# Nanobody replacements at a surface of the integron cassette protein VCH-CASS1

The binder, a nanobody, covered a patch of strands, loops and an adjoining helix on the target, an integron cassette protein VCH-CASS1 chain domain-containing protein from Bacteroidota. All structures and binding effects described here were computed, and none was measured.

Target sequence: MDRADHHAGNVEGVSLALLGAIVWKSDKEIEVREYNGSPANMIWFWVDGNRYAMSYNHSTEQIELKERTHKGGVLHSFDNTTSYQEIIEIFNNL

Starting nanobody sequence: QVQLVESGGGLVQPGGSLRLSCAASGFTVSDATFNWYRQVPGQGLEWVTSITYVGVTYYADSVKGRFTVSRDNPKSTVSLQMNSLKPEDTGVYYCMAVPRDYYGKRHWGQGTQVTVSS

Backbone model:
Amino acid sequence: MDRADHHAGNVEGVSLALLGAIVWKSDKEIEVREYNGSPANMIWFWVDGNRYAMSYNHSTEQIELKERTHKGGVLHSFDNTTSYQEIIEIFNNL
Amino acid sequence: QVQLVESGGGLVQPGGSLRLSCAASGFTVSDATFNWYRQVPGQGLEWVTSITYVGVTYYADSVKGRFTVSRDNPKSTVSLQMNSLKPEDTGVYYCMAVPRDYYGKRHWGQGTQVTVSS
Repeated sequence: MDRADHHAGNVEGVSLALLGAIVWKSDKEIEVREYNGSPANMIWFWVDGNRYAMSYNHSTEQIELKERTHKGGVLHSFDNTTSYQEIIEIFNNL
Repeated sequence: QVQLVESGGGLVQPGGSLRLSCAASGFTVSDATFNWYRQVPGQGLEWVTSITYVGVTYYADSVKGRFTVSRDNPKSTVSLQMNSLKPEDTGVYYCMAVPRDYYGKRHWGQGTQVTVSS
């Protein structure tokens, strides 16, 4: 889930852009997990044979991109200060 | 240009400690997320720990409770304190940075050897 079931205004706009970027770049089936009936709080996707995980961190109020799994290296953190141009460049460099 | 230089590796007995350092230059360190990886003999590259630009830390299960990652942005360094070292921790440890300045490109140091042996 890239959104919490409570106030997530710090990432509301960027989460829409990130979902768009995932759909744009993913070359395999996007895997999502539902939690407590809420929208997906963890997304797995593939770019050029590499797997990535994206999830919301409640303590920082940021969306984190990690390699392979939620227990992999942290590549990026996103919030509403992240521009769509940054997101495009980040996804082009995956 | 981005440079990452690891130091602090060496030979240590099981149960010992080492402190690795990653000196960074050529980018805005305060906006970068850092990861430590290790290349263990006979295995692939293994993620060890992360520290994000806001200071959040993550650890692989195999090192949790024994290793501590920290950052000192004014000094442009990231440190890895390794306690209660085991022979399984032997490997080449790499610092990897993901600076916001470089739109998510991964930058790697050259590595520092850690050997845990009696």

Residues were numbered sequentially along each chain, without an antibody numbering scheme. The nanobody's CDR1, CDR2 and framework gathered around the target's loop from Lys71 to Val74 and the neighbouring strands, while CDR3 reached the helix bearing Glu86, Glu89 and Asn93. Each candidate was made from, and compared with, the best design up to that point, called the parent.

## Tyr53 to Arg and Tyr58 to Asn

In CDR2, Tyr53 hydrogen-bonded to target Gln62 and lay against Ser77. Tyr58 hydrogen-bonded to target Asn57 and Glu64 and rested on Glu64, Lys66 and Val74. Introducing Arg53 and Asn58 brought a large decline in predicted binding, and the parent was retained. The candidate could not be placed reliably on the target. Asparagine was probably too short to stand in for Tyr58, although either replacement could have contributed.

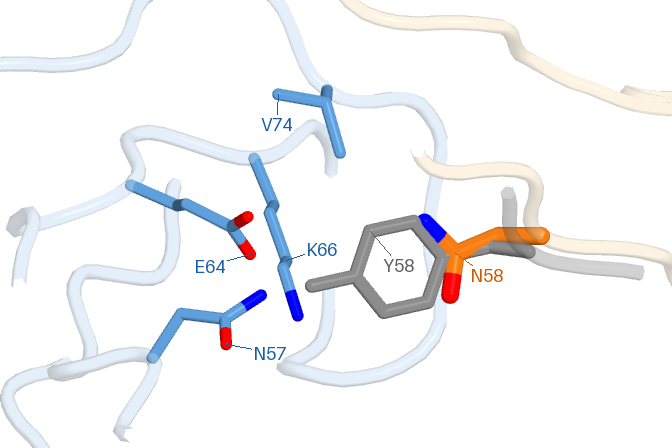
Tyr58 to Asn is shown with target Asn57, Glu64, Lys66 and Val74, with the old side chain gray, the new one orange and target residues blue, as in all close-ups. Only one of the repeated predictions is pictured each time, with dashes for its possible hydrogen bonds; only those that persist from model to model count as bonds in the text.

## Arg100 to His

Arg100, in CDR3, formed a salt bridge with Glu86 of the target helix. Histidine here was predicted to disfavor complex formation and was not kept. His100 still hydrogen-bonded to Glu86, but this shorter, mostly neutral side chain presumably offered less than a full charge pair.

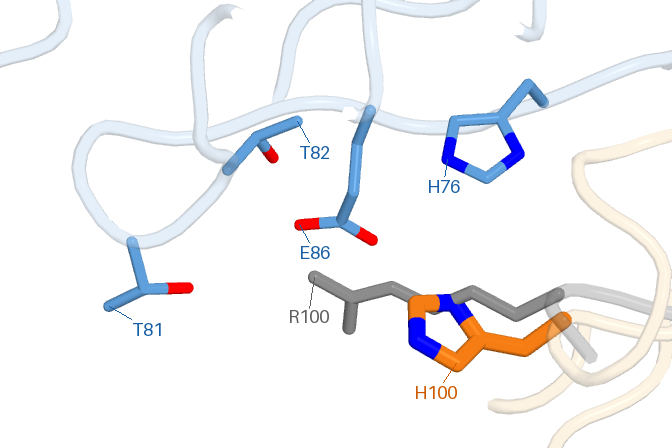
Arg100 to His is shown with target His76, Thr81, Thr82 and Glu86.

## Arg106 to Tyr

Arg106 of CDR3 leaned on target Leu75. The binder bearing Tyr106 was predicted to engage the target less tightly than the parent and was set aside. The tyrosine kept the Leu75 contact and hydrogen-bonded to target His76, but the backbone of binder Tyr103 lost its bond to target Asn93. The ring may have shifted CDR3, costing more than it gained.

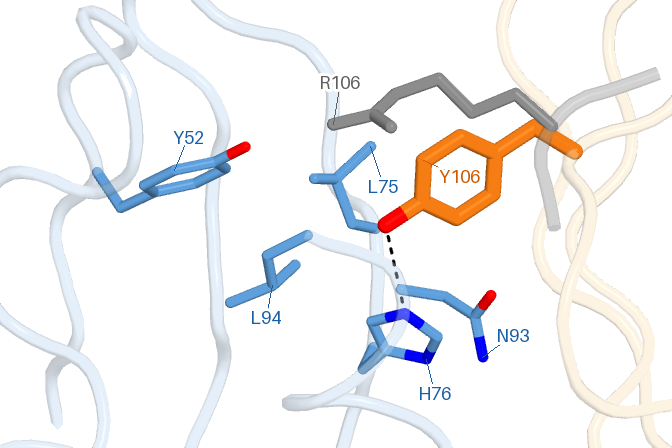
Arg106 to Tyr is shown with target Tyr52, Leu75, His76, Asn93 and Leu94.

## Val56 to Thr

Val56 of CDR2 rested against target Thr60. Introducing threonine gave essentially no shift in predicted binding, and the parent stayed. Thr56, similar in shape but more polar, only grazed target Asn57 and Thr60, which suggested that close packing here contributed little.

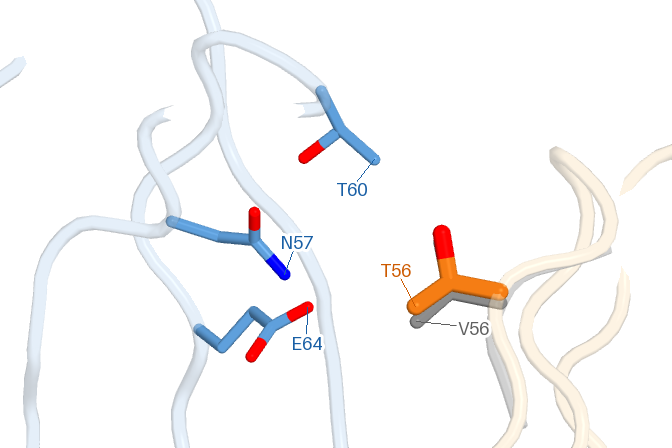
Val56 to Thr is shown with target Asn57, Thr60 and Glu64.

## Tyr58 to Asn and Tyr103 to Trp

Tyr58 bridged target Asn57, Glu64, Lys66 and Val74, while Tyr103 of CDR3 lay along Glu86 and Glu89 and bonded to Asn93 through its backbone. Asn58 with Trp103 was predicted to strongly disfavor complex formation, and the pair was dropped. No dependable binding arrangement emerged. Asn58 was common to both candidates that had behaved this way, so suspicion fell on it and tryptophan could not be judged separately.

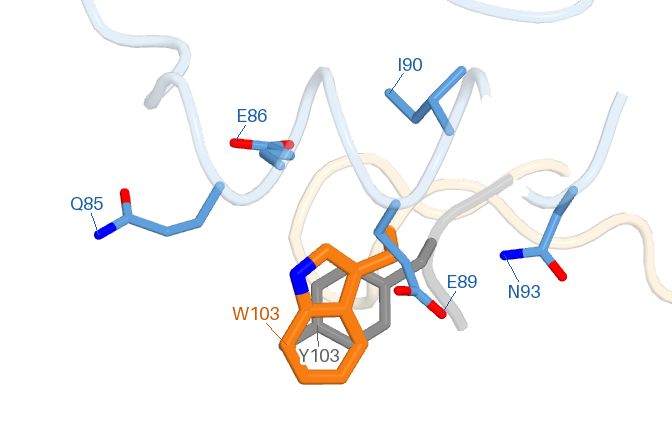
Tyr103 to Trp is shown with target Gln85, Glu86, Glu89, Ile90 and Asn93.

## Tyr53 to Met and Arg106 to Ser

Tyr53 contacted target Gln62 and Ser77, and Arg106 contacted Leu75. The binder bearing Met53 and Ser106 was predicted to engage the target far less tightly than the parent and was discarded. Its position on the target was uncertain. Methionine is a poor hydrogen-bond partner and serine has little reach, so contacts may have been lost at both sites.

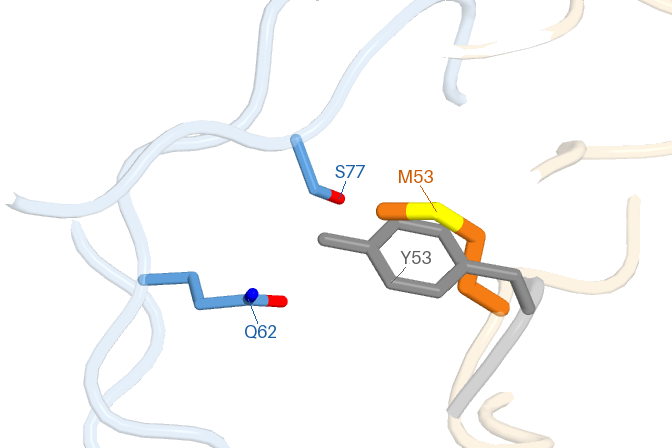
Tyr53 to Met is shown with target Gln62 and Ser77.

## Arg100 to Glu

This replacement reversed the charge of the binder residue paired with target Glu86. It produced a large decline in predicted binding, and Arg100 was retained. The complex could not be modelled with confidence, plausibly because Glu100 was repelled by the acidic helix. Predicted binding thus fell from positive arginine through histidine to negative glutamate.

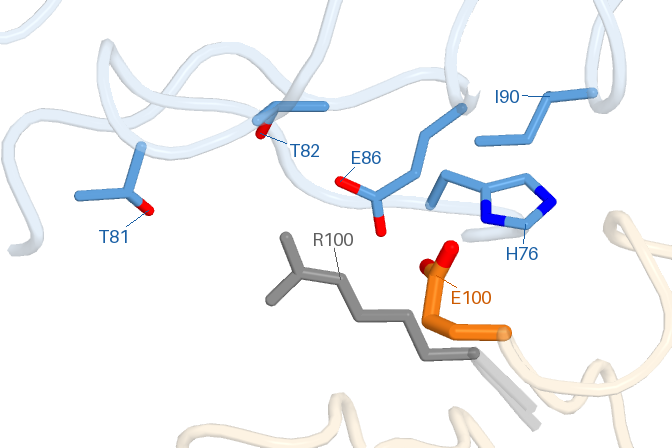
Arg100 to Glu is shown with target His76, Thr81, Thr82, Glu86 and Ile90.

## Asn35 to Lys and Tyr53 to Gln

Asn35 of CDR1 sat against target Gly73 and hydrogen-bonded to the Val74 backbone, while Tyr53 met Gln62 and Ser77. Lys35 with Gln53 was predicted to strongly disfavor complex formation, and neither was carried forward. No reliable placement was found. A long, charged lysine may have fitted poorly so close to the target's backbone, but it was not tested alone.

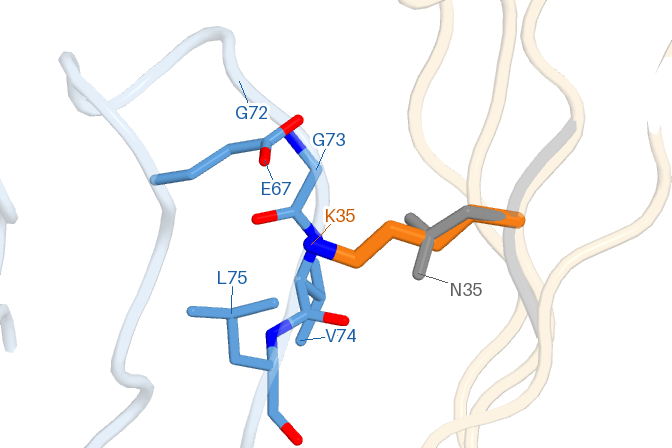
Asn35 to Lys is shown with target Glu67, Gly72, Gly73, Val74 and Leu75, with the variant laid onto the parent's pose.

## Thr33 to Ile and Thr52 to Leu

Thr33 of CDR1 touched target Val74, and Thr52 of CDR2 only brushed Glu64, Val74 and Ser77. The binder bearing Ile33 and Leu52 was predicted to engage the target about as tightly as the parent, which was kept. Ile33 reached Val74 and His76, and Leu52 pressed against Glu64 and Val74. The contacts did not explain why this added packing brought no gain.

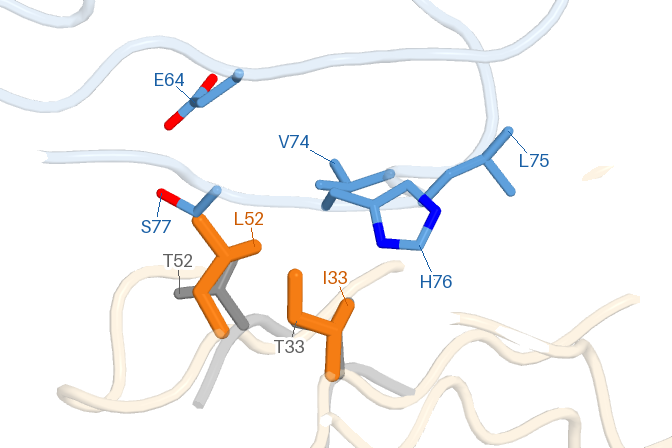
Thr33 to Ile and Thr52 to Leu are shown with target Glu64, Val74, Leu75, His76 and Ser77.

## Tyr53 to Phe and Val54 to Thr

Tyr53 bonded to target Gln62 through its hydroxyl, and neighbouring Val54 lay against target Thr60. Introducing Phe53 and Thr54 gave a decline in predicted binding, so the parent stood. Phe53 stayed against Ser77 but lacked the Gln62 bond, and Thr54 drew back to a marginal contact with Thr60. Either loss could have accounted for the result.

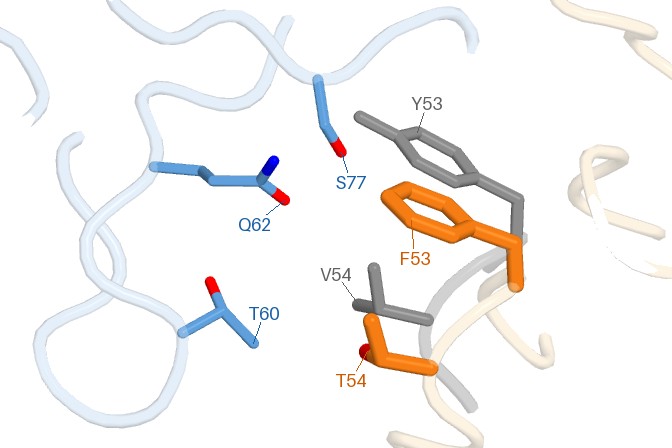
Tyr53 to Phe and Val54 to Thr are shown with target Thr60, Gln62 and Ser77.

## Thr33 to Ile and Tyr102 to Leu

Thr33 touched target Val74, whereas Tyr102 of CDR3 only skimmed Asn93. Ile33 with Leu102 was predicted to favor complex formation, and this candidate became the parent. Ile33 again covered Val74 and His76, Leu102 made no persistent target contact, and binder Tyr53 gained a hydrogen bond to the Ser77 backbone. The larger nonpolar side chain at 33 may have helped, but it had brought no gain alongside Leu52, so the credit remained with the pair.

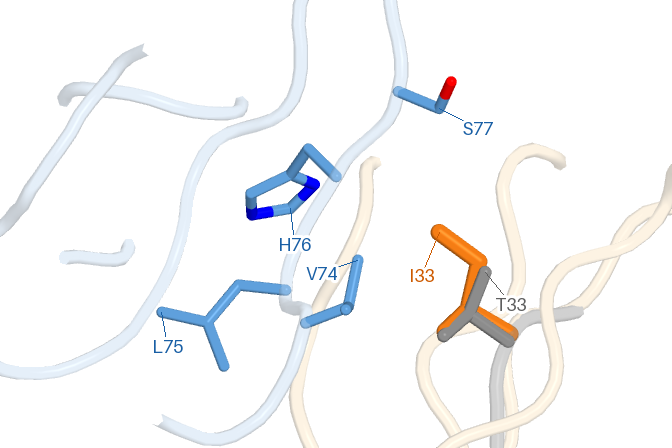
Thr33 to Ile is shown with target Val74, Leu75, His76 and Ser77.

## Tyr58 to Arg

Tyr58 combined hydrogen bonds to target Asn57 and Glu64 with packing across Glu64, Lys66 and Val74. The binder bearing Arg58 was predicted to engage the target far less tightly than the parent and was not kept. Arg58 still touched Val74 and formed a salt bridge with Glu64, but lay near the similarly charged Lys66. Binder Arg106 gained a salt bridge with Glu67, while Tyr53 lost its packing against Ser77, Val54 left Thr60, and Arg100 lost a bond to the Thr81 backbone. A site holding both charges apparently suited a neutral ring better than a cation.

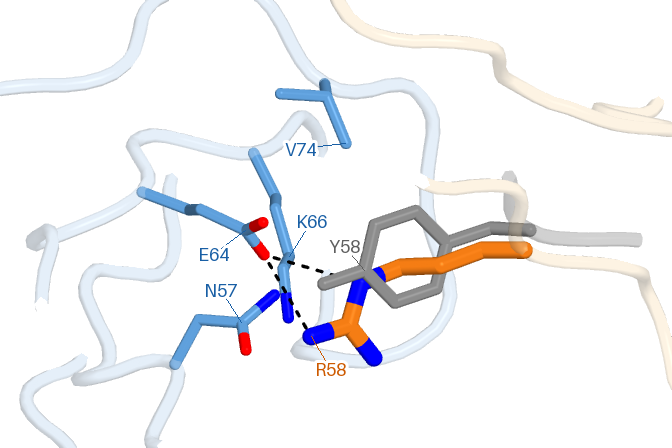
Tyr58 to Arg is shown with target Asn57, Glu64, Lys66 and Val74.

## Val98 to Thr

Val98 of CDR3 lay against target Leu75. Introducing threonine gave an improvement in predicted binding, and the candidate became the parent. Thr98 hydrogen-bonded to the Leu75 backbone and contacted His76. Binder Ile33 gained packing with Ser77 and Thr52 with Val74, while Asn35, Trp47 and Val56 lost packing with Gly73, Lys71 and Thr60, respectively. Threonine probably helped by keeping valine's shape while offering a hydroxyl to an available backbone group.

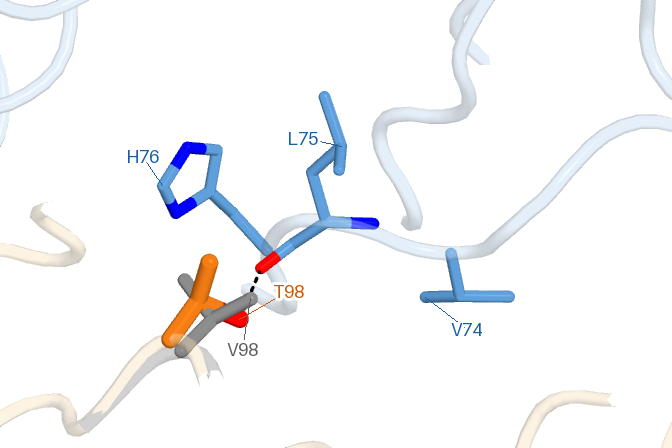
Val98 to Thr is shown with target Val74, Leu75 and His76.

## Thr52 to Ser and Tyr58 to Ile

Thr52 now rested on target Val74, and Tyr58 still spanned Asn57, Glu64, Lys66 and Val74. Ser52 with Ile58 was predicted to strongly disfavor complex formation, leaving the parent in place. Ser52 had no lasting contact, and Ile58 retained only Val74. Binder Tyr53 also lost its bond to the Ser77 backbone, and Val54 left Thr60. Given the other candidates at 58, removal of the tyrosine was the likelier cause, though serine may have added to it.

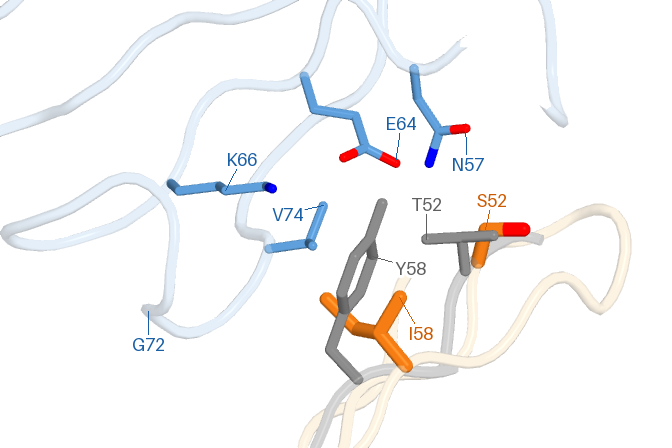
Tyr58 to Ile and Thr52 to Ser are shown with target Asn57, Glu64, Lys66, Gly72 and Val74.

## Tyr53 to Gln and Thr57 to Leu

Tyr53 lay against target Ser77 and hydrogen-bonded to its backbone and to Gln62, while binder Thr57, also in CDR2, had no stable contact. The binder bearing Gln53 and Leu57 was predicted to engage the target more tightly than the parent and replaced it. Gln53 hydrogen-bonded to Gln62 and Ser77, Leu57 remained clear of the target, and binder Arg106 regained contact with Leu75. The flexible amide seemed suited to these polar partners, although an indirect effect of Leu57 could not be excluded. The result also pointed to Lys35 as the likelier liability in the earlier Gln53 candidate.

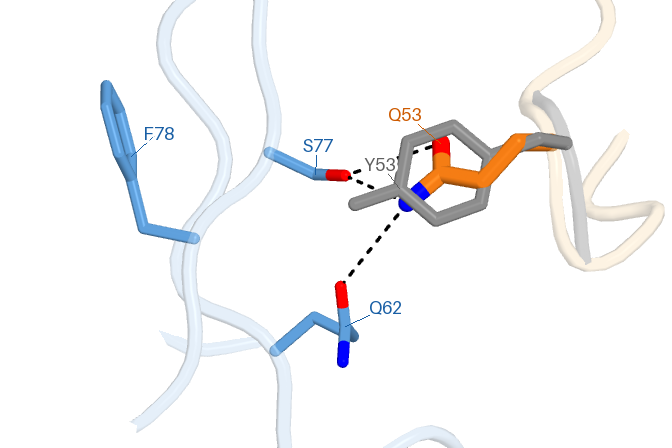
Tyr53 to Gln is shown with target Gln62, Ser77 and Phe78.

## Thr52 to Val and Leu102 to Val

Thr52 contacted target Val74, and Leu102 lightly brushed Asn93. Introducing valine at both positions gave a decline in predicted binding, and the parent was kept. Val52 preserved the Val74 contact, Val102 made no consistent contact, and binder Tyr58 lost its packing against Lys66. That disturbance may have mattered, but it could not be traced to one replacement.

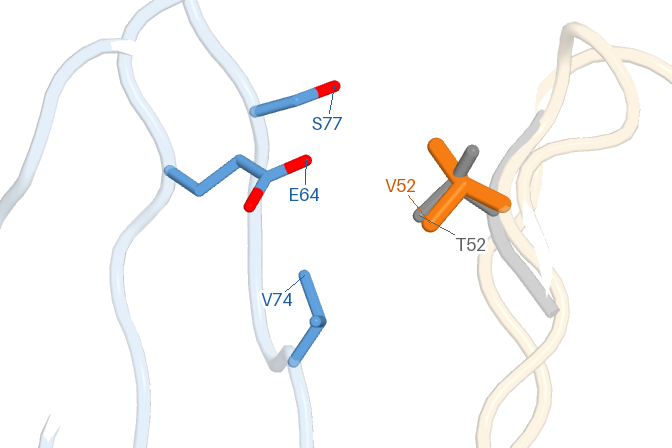
Thr52 to Val is shown with target Glu64, Val74 and Ser77.

## Val56 to Arg and Gly104 to Glu

Val56 was again resting on target Thr60, and Gly104 of CDR3 made only glancing contact with His76 and Ile90. Arg56 with Glu104 was predicted to strongly disfavor complex formation and was not adopted. Arg56 merely grazed target Asn57, Ser59, Thr60 and Glu64, while Glu104 pressed against Ile90. Binder Trp47 regained Lys71, but Tyr103 lost its backbone bond to Asn93. A carboxylate against a nonpolar residue on an acidic helix may have displaced CDR3, though the two replacements were not separated.

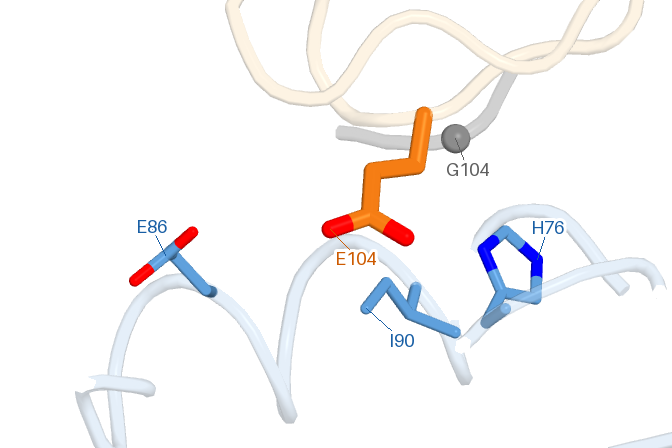
Gly104 to Glu is shown with target His76, Glu86 and Ile90.

## The final design

The best design overall carried Thr33 to Ile, Tyr53 to Gln, Thr57 to Leu, Val98 to Thr and Tyr102 to Leu. Its interface was modelled with confidence, and its predicted binding was far better than that of the starting nanobody.

Final nanobody sequence: QVQLVESGGGLVQPGGSLRLSCAASGFTVSDAIFNWYRQVPGQGLEWVTSITQVGVLYYADSVKGRFTVSRDNPKSTVSLQMNSLKPEDTGVYYCMATPRDLYGKRHWGQGTQVTVSS

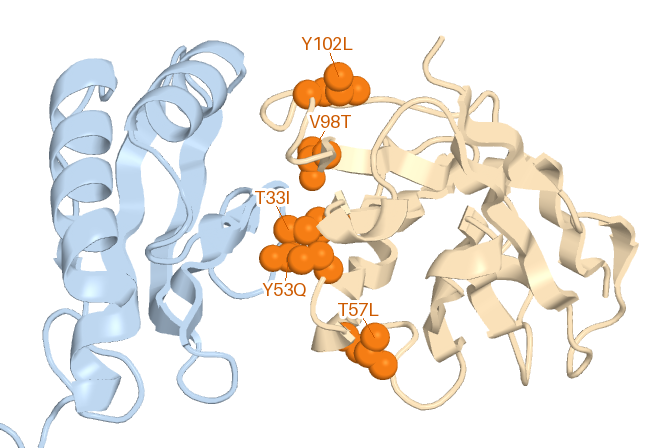
The whole final complex is shown with the target pale blue, the binder pale orange and the side chains that differ from the start as orange spheres.

## What the predictions favored at this surface

The predictions favored tyrosine at binder position 58, where a neutral ring with a hydroxyl served target Asn57, Glu64, Lys66 and Val74 together. They also favored arginine at 100, opposite Glu86, and the small hydroxyl-bearing threonine at 98, beside the Leu75 backbone. Each of these preferences was supported by a single replacement.

Paired replacements gave weaker support to a hydrogen-bonding side chain at 53, facing Gln62 and Ser77, and to nonpolar isoleucine at 33, over Val74 and His76. Leu57 and Leu102 accompanied predicted gains without firm contacts of their own. Binder Asn35 and Ser50 bonded to the Val74 backbone, Trp47 covered Gly72 and Gly73, and Tyr37 and Asp61 paired with Glu67 and Lys71. Of these supporting residues, only Asn35 was varied.

The predictions argued against removing Tyr58, weakening or reversing the charge at 100, and placing tyrosine at 106. Less certainly, they disfavored lysine at 35 and the combination of Arg56 with Glu104. New salt bridges or hydrogen bonds brought no predicted benefit when they came with the loss of Tyr58 or of the bond between the Tyr103 backbone and target Asn93.